Biochemist: The target is a methylphosphotriester-DNA--protein-cysteine methyltransferase family protein from Gemmatimonadota, and the binder is a nanobody. Both chains are numbered straight through from the first residue shown, so the nanobody numbers follow no antibody scheme.
Target sequence: MTGTTRYPPTPSALHEAVDTRDPRYDGVFFVAIRSTGIYCRPICPSRRARRENRVFFASRGEAEDAGFRPCRRCRPELAPGQGPLEVVPRVAGEAAERIATGALDGRSVRDLAEDLGLSERHLRRAIEREFGVAPRDLAAELRLRKATELLRDTALPVTRIAYLSGFQSLRRFNAAFLERHGMPPSAWRRAQVTG
Starting nanobody: QVKLEESGGGLVQAGGSLRLSCAASERTLSRSSMAWFRQAPGAEREFVAVIWGRSGATYYADSVKGRFTISRDNAKVTVYLQMNNLKREDTAVYFCAVLDISAMTDSAKYYDYWGQGTQVTVSS

The predicted pose of the binder on its target:
């Protein structure tokens, strides 16, 4: 009995599923051509790209997070919901990238939502579903990650690193860093050297 | 821009084992797919194995399935290829490659970044 729906075990099997439009794999994986930016269901009626031109995604979320759009003929967004729960709205991924580059440094979540063409409520929900935290908390996490990278990889003064990481004041930086790492930034930096 | 450094190649007798490592310079690879390809003298570069980005699913060429295992240390963005029961036909330069999206392909032409390669030679 062939009742278990799983990823095909080899690249040849992935290609075979696409070539035969095998309905067992509908919603299990998706196929695209990188140059078109469009992803399809394995059952798509459109002409098949040559095997050497195919790229495979494990989920709609991975495809959309990578910037691919659903094929209008086979409508992958309507494929069966059996696939991984990684259906990540492109919006949450794009929002996180903007936050990492400073979109909430002195700006509101509402401002970011407007930049993305969304309501504030929808943006908050997308980020909370994808990352498990509120947008402000995600921003704090990303700022602290950038700060630890700069503390490790540069000799820049702690004060400069605070602002380069996106904090609006040294006091808030020191408090957040201490809360997360249990020690001040300068002490943390010294601990990295003494290994 | 990602830099890849392979290590672990060398000379080994048939039936032996080697473990290849590929260290990536950037943590952004945690969501990227990482793969091994190989190229024997006079041949085209061929797919060996891949680990899909976020999902972590692994796929192998038919010629190595059951003998080779790809794995990843996400904390250091390092991918490994454990090669067991090596055969003379496994002799090749092995290349690490990264596809900078969470996708899989067995086609070399879509991989964005490549290492310099490490030689594996299997003697009889």
């Amino acid at each position: 009995m062939t009742g278990t729906t799983r990823y095909p075990p080899t690249p040849s099997a992935l290609h075979e599923a696409v070539d035969t439009r095998d309905p067992r794999y509908d919603g299990v994986f998706f196929v695209a051509i990188r140059s078109t930016g469009i992803y399809c269901r394995p059952i798509c009626p459109s002409r098949r790209a040559r095997r050497e031109n195919r790229v495979f995604f494990a989920s709609r979320g991975e495809a959309e997070d990578a910037g691919f759009r659903p094929c209008r003929r086979c409508r992958p967004e309507l494929a069966p919901g059996q696939g991984p729960l990684e259906v990540v709205p492109r919006v949450a991924g794009e929002a996180a990238e903007r936050i990492a580059t400073g979109a909430l440094d002195g700006r509101s979540v509402r401002d970011l939502a407007e930049d993305l063409g969304l309501s504030e409520r929808h943006l908050r929900r997308a980020i909370e579903r994808e990352f498990g935290v509120a947008p402000r908390d995600l921003a704090a996490e990303l700022r602290l990650r950038k700060a630890t990278e700069l503390l490790r990889d540069t000799a820049l003064p702690v004060t400069r690193i605070a602002y380069l990481s996106g904090f609006q004041s040294l006091r808030r930086f020191n408090a957040a860093f201490l809360e997360r790492h249990g020690m001040p930034p300068s002490a943390w930096r010294r601990a990295q050297v003494t290994g | 821009q990602v830099k890849l450094e392979e290590s672990g190649g060398g000379l080994v007798q048939a039936g032996g084992s080697l473990r290849l490592s590929c260290a990536a310079s950037e943590r952004t690879l945690s969501r990227s797919s990482m793969a091994w390809f190989r190229q024997a003298p006079g041949a085209e570069r061929e797919f060996v194995a891949v680990i899909w980005g976020r999902s972590g699913a692994t796929y192998y060429a038919d010629s190595v399935k059951g003998r080779f295992t790809i794995s990843r240390d996400n904390a250091k963005v390092t991918v490994y290829l454990q090669m067991n029961n090596l055969k003379r036909e496994d002799t090749a330069v092995y290349f690490c490659a990264v596809l900078d999206i969470s996708a899989m392909t067995d086609s070399a032409k879509y991989y964005d970044y490549w290492g310099q390669g490490t030689q594996v030679t299997v003697s009889s």
Where does the nanobody sit?

Structural biologist: On a mixed surface. One side is greasy: the target's Tyr7, Pro8, Pro9, Pro11 and Leu14, then the strand Val55-Phe56-Phe57. The other is polar: Arg34, Glu52 and Asn53, with His15 and Glu62 nearby. CDR2 covers the greasy side through Trp52 and Tyr59, and CDR3 runs along the strand to the polar side. The poses are models, and each verdict on binding is a prediction drawn from how sound the modelled interface looks; nothing here is measured. Each mutant is compared with the working design, which takes up a change only when binding is predicted to improve.

Biochemist: With respect to the target, is the double mutant Tyr59Ser in CDR2 plus Asp106Tyr in CDR3 predicted to improve on the working design?

Structural biologist: No, it is predicted to be a large step backward. Tyr59 hydrogen-bonds to the backbone of the target's Pro8 and lies against Pro9, Thr10, Pro11 and Leu14. Asp106 touches Pro11 and hydrogen-bonds to His15. The model can't place either replacement reliably. Serine is probably too small to cover that greasy patch, but the two changes can't be judged separately.

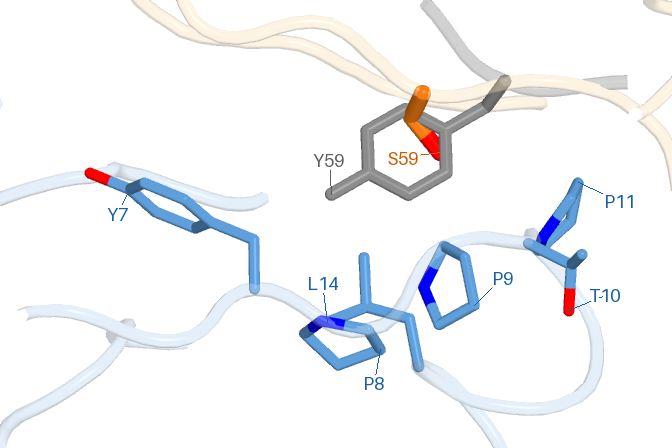
Close-up of Tyr59Ser, with the old side chain in gray, the new one in orange and target residues including Pro8, Pro9, Pro11 and Leu14 in blue. Here and below, any dashes link polar atoms that lie close in one sampled model; the text counts only contacts that most of the models share.

Biochemist: Suppose Asp106Gly and Ser107Asn, neighbours in CDR3, go in together. What happens to binding?

Structural biologist: It would probably weaken a great deal, by the prediction. Ser107's side chain hydrogen-bonds to the backbone of the target's Glu52, while Asp106 holds His15. Again neither new residue gets a trustworthy position. Glycine has no side chain to offer His15, which may be part of the loss; the asparagine's share is unknown.

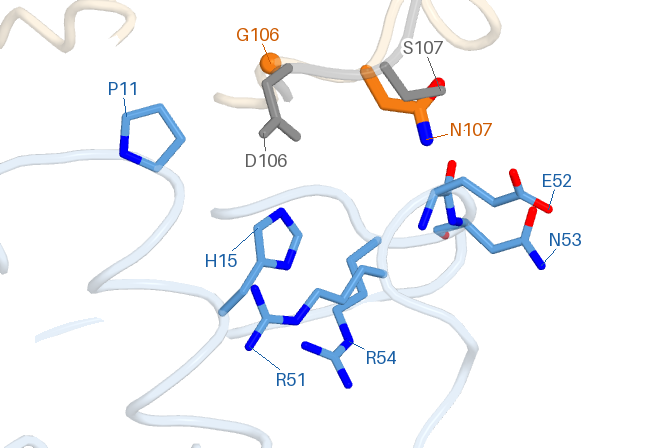
Asp106Gly and Ser107Asn laid onto the earlier design's pose, near the target's Pro11, His15, Glu52 and Asn53.

Biochemist: Give me a call on Leu99Phe, early in CDR3: keep, cut or indifferent?

Structural biologist: Cut; binding is predicted to worsen. Leu99 only grazes the target's Arg34, whereas phenylalanine reaches Val55. Elsewhere, the binder's Asp62 gains a hydrogen bond to Thr10, and Tyr59 trades Pro11 for Pro8. That tally looks no poorer than before, so the contacts don't explain the verdict.

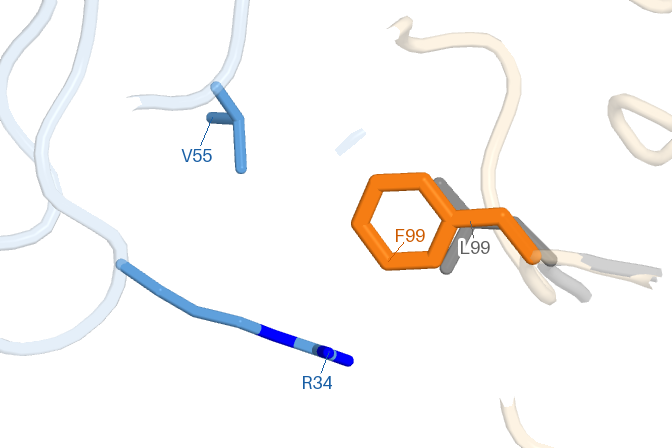
Close-up of Leu99Phe, with the old binder laid onto the new pose, near the target's Arg34 and Val55.

Biochemist: What consequence does Trp52Ser, in CDR2, have for binding?

Structural biologist: Binding is predicted to become much weaker. Trp52 spreads over the target's Tyr7, Phe56, Phe57 and Ala58. Serine hydrogen-bonds to Glu62 instead, and the pose shifts: Ile101 leaves Phe57 and Met104 leaves Phe56. A small polar side chain is likely a poor cover for this aromatic surface, even with new hydrogen bonds from Ser55 to Glu62.

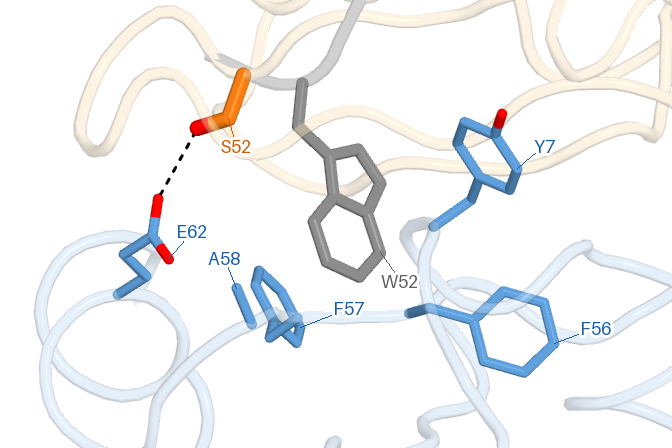
Close-up of Trp52Ser, near the target's Tyr7, Phe56, Phe57, Ala58 and Glu62.

Biochemist: Is Ala57Ile, also in CDR2, predicted to be an improvement?

Structural biologist: Yes, an improvement, by the prediction, and the change joins the working design. Ala57 has no steady contact with the target; isoleucine packs against Tyr7, with a shift in pose. The likely gain is extra greasy surface beside an aromatic ring.

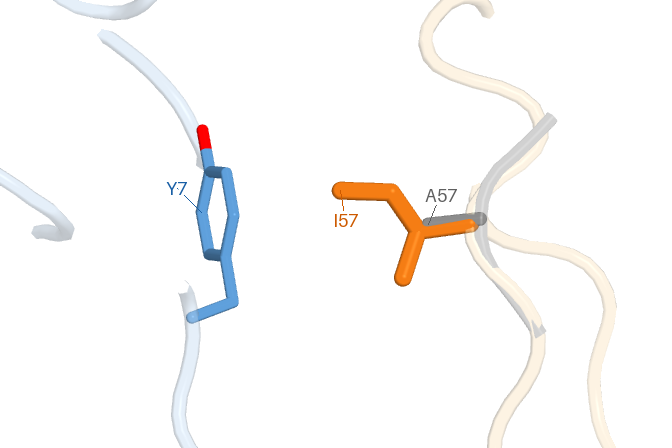
Close-up of Ala57Ile, with the old binder laid onto the new pose, near the target's Tyr7.

Biochemist: Suppose Lys109Tyr were introduced, towards the end of CDR3. What would happen?

Structural biologist: Binding would probably weaken, and the predicted drop is large. Lys109 hydrogen-bonds to the target's Asn53. Tyrosine finds no steady partner, and the pose moves. Losing that polar link may be part of the cost.

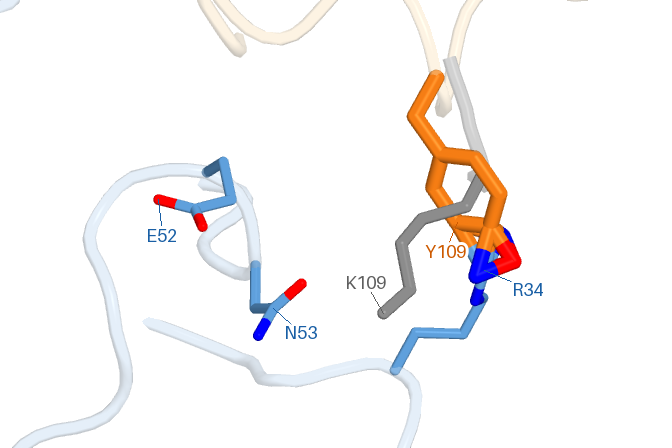
Close-up of Lys109Tyr, near the target's Arg34, Glu52 and Asn53.

Biochemist: Met104Trp with Asp106Met, both in CDR3: keep, cut or indifferent?

Structural biologist: Cut; binding is predicted to worsen badly. Met104 pairs backbone to backbone with the target's Phe56 and packs on it, and Asp106 again serves Pro11 and His15. Neither replacement is placed with confidence. Methionine can't supply aspartate's charge, but tryptophan's bulk may matter too, and the pair doesn't say which hurts more.

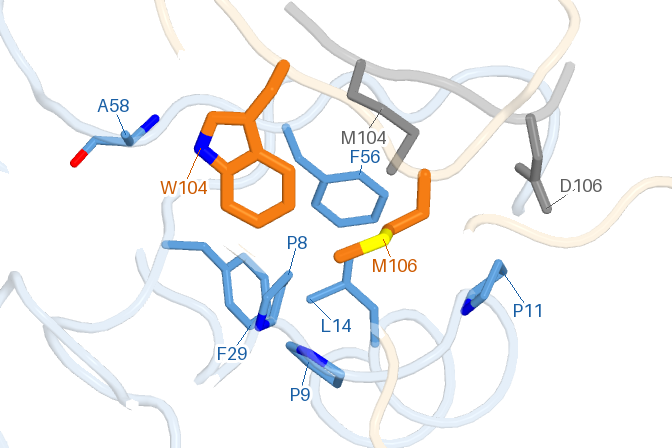
Close-up of Met104Trp and Asp106Met, near the target's Pro11, Leu14, Phe56 and Ala58.

Biochemist: What does Arg54Ile, in the binder's CDR2, do to binding?

Structural biologist: Next to nothing; predicted binding is about unchanged, and the working design keeps its arginine. Arg54 forms a salt bridge with the target's Glu62, which isoleucine only grazes. That salt bridge seems to contribute little in this model.

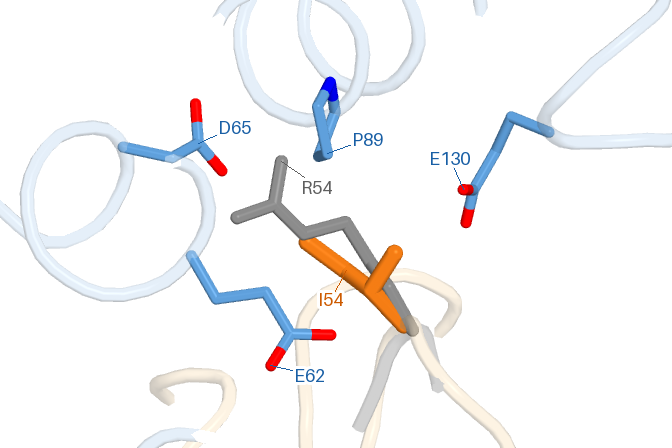
Close-up of Arg54Ile, with the old binder laid onto the new pose, near the target's Glu62, Asp65, Pro89 and Glu130.

Biochemist: Then is Arg54Lys in CDR2, combined with Ser107Gly in CDR3, predicted to beat the working design?

Structural biologist: No, a large step backward is predicted. Lysine keeps the positive charge, while glycine removes the side chain that bonds to Glu52's backbone. Neither is placed reliably. The lost serine is a reasonable suspect, but Arg54Lys hasn't been tested alone, so the blame stays shared.

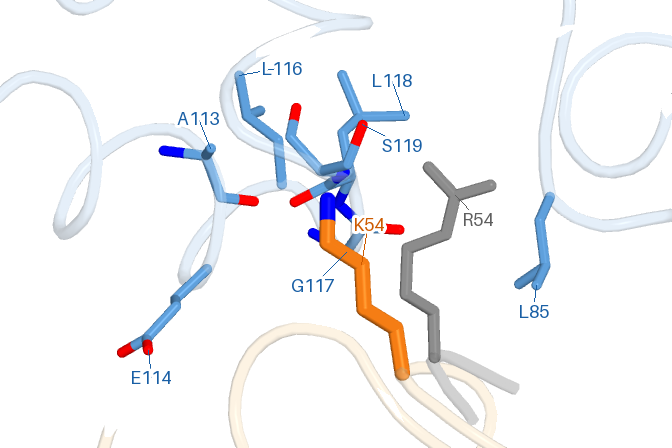
Arg54Lys laid onto the earlier design's pose, near target residues including Leu85, Glu114 and Leu118.

Biochemist: Suppose Asp106Leu is made by itself. What happens to binding?

Structural biologist: It would probably weaken, and by a lot in the prediction. Leucine still packs on the target's Pro11 but loses the hydrogen bond to His15. The pose shifts, and Phe47 also comes off Pro11. This time Asp106 is changed alone, so the loss belongs to this position. Greasy contact apparently doesn't replace the acidic group.

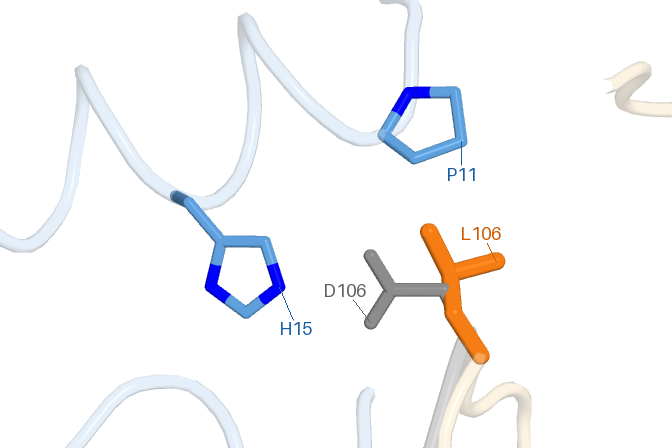
Close-up of Asp106Leu, near the target's Pro11 and His15.

Biochemist: Call Trp52Phe in CDR2 with Ile101Leu in CDR3: keep, cut or indifferent?

Structural biologist: Cut; a large loss of binding is predicted. Phenylalanine keeps only Ala58 of tryptophan's four partners. Residue 101 moves from the target's Phe57 and Ala66 to Arg34, and Tyr59 loses its hydrogen bond to Pro8's backbone. Much greasy contact goes, though the two changes can't be told apart.

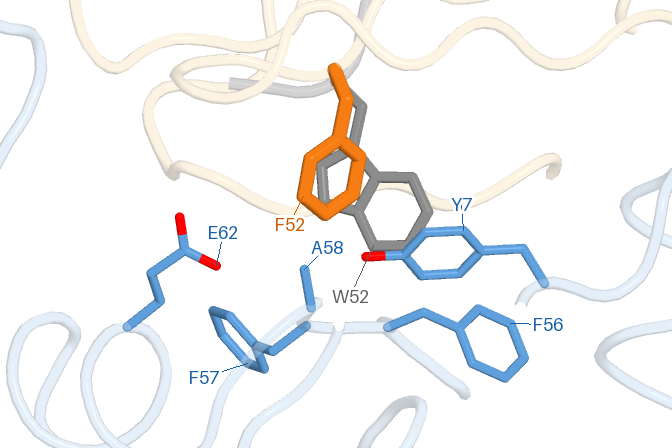
Close-up of Trp52Phe, near the target's Tyr7, Phe56, Phe57, Ala58 and Glu62.

Biochemist: What consequence does Ser30Gly, in CDR1, have?

Structural biologist: None to speak of; predicted binding is about the same. Neither residue has a steady contact with the target, which fits the flat result.

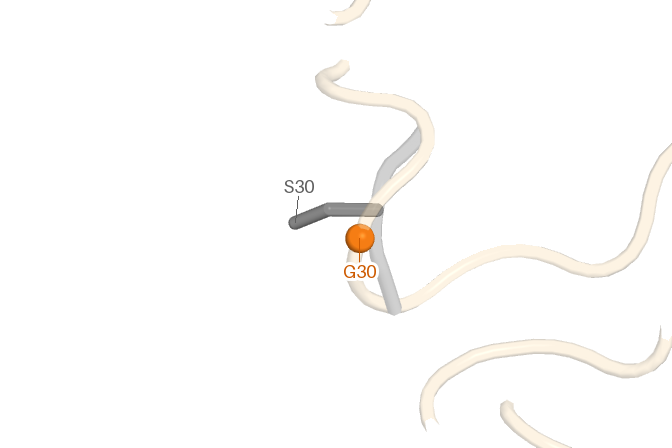
Close-up of Ser30Gly, with the old binder laid onto the new pose and no target residue near enough to be drawn.

Biochemist: Back at the end of CDR3, is Lys109Gln predicted to be an improvement?

Structural biologist: No, roughly equal in the prediction, so lysine stays. Glutamine keeps the hydrogen bond to the target's Asn53 and adds one to Glu52's backbone, while Ala103 loses Val55 as the pose shifts. Set beside the tyrosine mutant, this suggests that the position needs a polar link to Asn53 more than a positive charge.

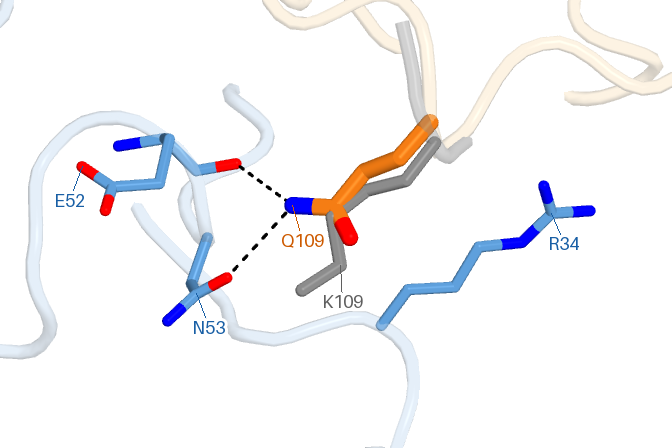
Close-up of Lys109Gln, near the target's Arg34, Glu52 and Asn53.

Biochemist: Suppose Trp52Leu were introduced in CDR2. What happens to binding?

Structural biologist: Probably little change, according to the prediction. That is puzzling, because leucine merely grazes Ala58 and Glu62, Ile57 leaves Tyr7, and Tyr59 loses Pro8's backbone. Ser55 does gain hydrogen bonds to Glu62, but it did so in the serine mutant too. Leucine's greasy character may separate the two; the contacts alone don't settle it.

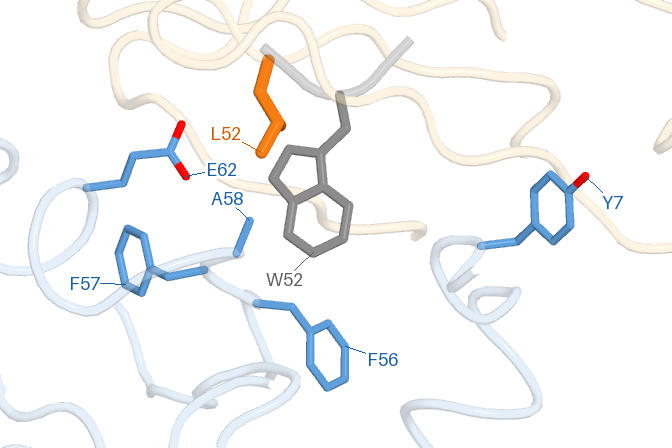
Close-up of Trp52Leu, near the target's Tyr7, Phe56, Phe57, Ala58 and Glu62.

Biochemist: Ser55Ala, in CDR2: keep, cut or indifferent?

Structural biologist: Indifferent; binding is predicted to stay flat. Neither side chain holds a steady contact. Trp52 loses its touch on the target's Tyr7, with no visible penalty.

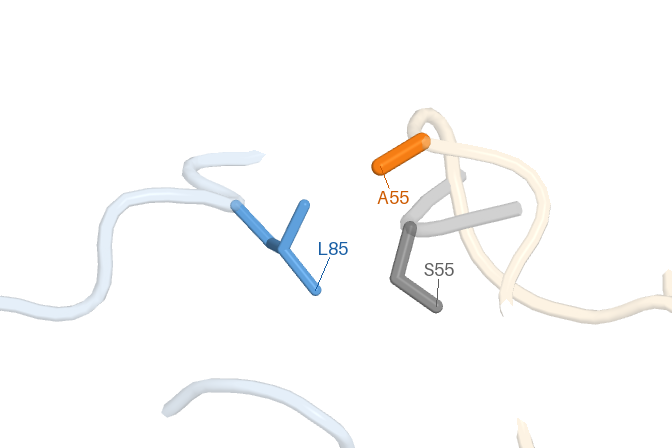
Close-up of Ser55Ala, with the old binder laid onto the new pose, near the target's Leu85.

Biochemist: What do Tyr59Ile in CDR2 and Lys109Arg in CDR3 do together?

Structural biologist: Very little; predicted binding is about unchanged. Isoleucine keeps Thr10 and Pro11 but gives up the hydrogen bond to Pro8's backbone, along with Pro9 and Leu14. Arginine keeps the bond to Asn53. Ile57 swaps Tyr7 for Leu85. The pair is tolerated, although one change could be masking the other.

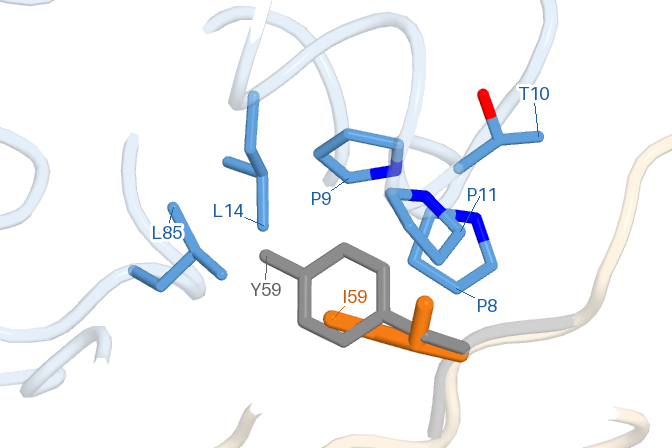
Close-up of Tyr59Ile, with the old binder laid onto the new pose, near the target's Pro8, Pro9, Thr10, Pro11, Leu14 and Leu85.

Biochemist: Is Tyr110Asn, late in CDR3, predicted to improve on the working design?

Structural biologist: Yes, an improvement is predicted, and asparagine is carried forward. Tyr110 packs on the target's Arg34, Asn53 and Val55, and its side chain bonds to Asn53's backbone. Asparagine keeps Val55, bonds to Glu52's backbone through its side chain, and reaches Arg34 through its own backbone. Ile101 also gains Phe68. A compact polar side chain seems to suit this polar edge.

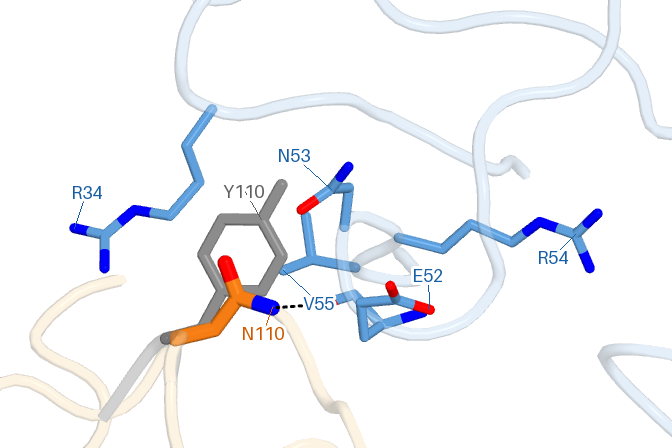
Close-up of Tyr110Asn, with the old binder laid onto the new pose, near the target's Arg34, Glu52, Asn53, Arg54 and Val55.

Biochemist: Suppose Ser55Asn in CDR2 and Thr105Ser in CDR3 are added to that. What happens?

Structural biologist: Binding would likely improve, by the prediction, and both changes enter the working design. Asn55 still only grazes the target. Ser105 keeps the hydrogen bond to the backbone of the target's Arg54 but gives up packing on Val55. Meanwhile the binder's Asn110 gains a bond to that same backbone. This may help, but the pair doesn't show which change matters.

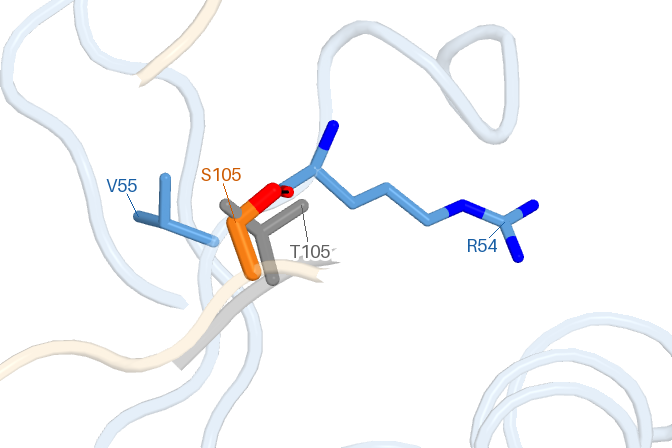
Close-up of Thr105Ser, with the old binder laid onto the new pose, near the target's Arg54 and Val55.

Biochemist: So where does the working design end up?

Structural biologist: This last mutant is the best of all, and is predicted to bind far better than the start. It carries Ser55Asn, Ala57Ile, Thr105Ser and Tyr110Asn.
Best design: QVKLEESGGGLVQAGGSLRLSCAASERTLSRSSMAWFRQAPGAEREFVAVIWGRNGITYYADSVKGRFTISRDNAKVTVYLQMNNLKREDTAVYFCAVLDISAMSDSAKNYDYWGQGTQVTVSS

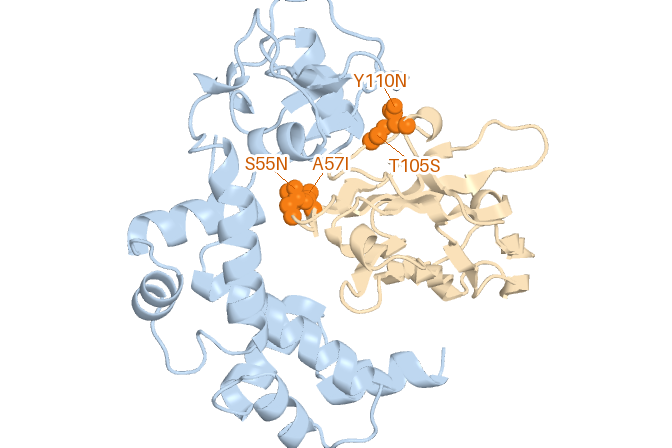
The whole modelled complex, with the target in pale blue, the binder in pale orange and the side chains that differ from the start as orange spheres.

Biochemist: What does this target want from a binder?

Structural biologist: The predictions favor greasy side chains from CDR2 over Tyr7 and the prolines. Isoleucine at 57 helps. At 52, tryptophan covers the most surface; leucine is tolerated, serine is not, and phenylalanine failed only alongside another change. At 59, tyrosine makes the fullest contact; isoleucine passed in a pair, and serine fell in one.

In CDR3, keep aspartate at 106 for His15: every replacement tried was far worse, and leucine shows it alone. Keep serine at 107 for Glu52's backbone, with some doubt, since both of its failures came in pairs. Position 109 wants a side chain that can hydrogen-bond to Asn53, so lysine or glutamine, but not tyrosine. Position 110 favors asparagine over tyrosine. Met104 pairs with the Phe56 strand and is best left alone, though its one replacement was also paired.

Avoid trading these polar partners for greasy bulk, and avoid phenylalanine at 99. Expect little from Ser30Gly, Ser55Ala or the loss of Arg54's salt bridge.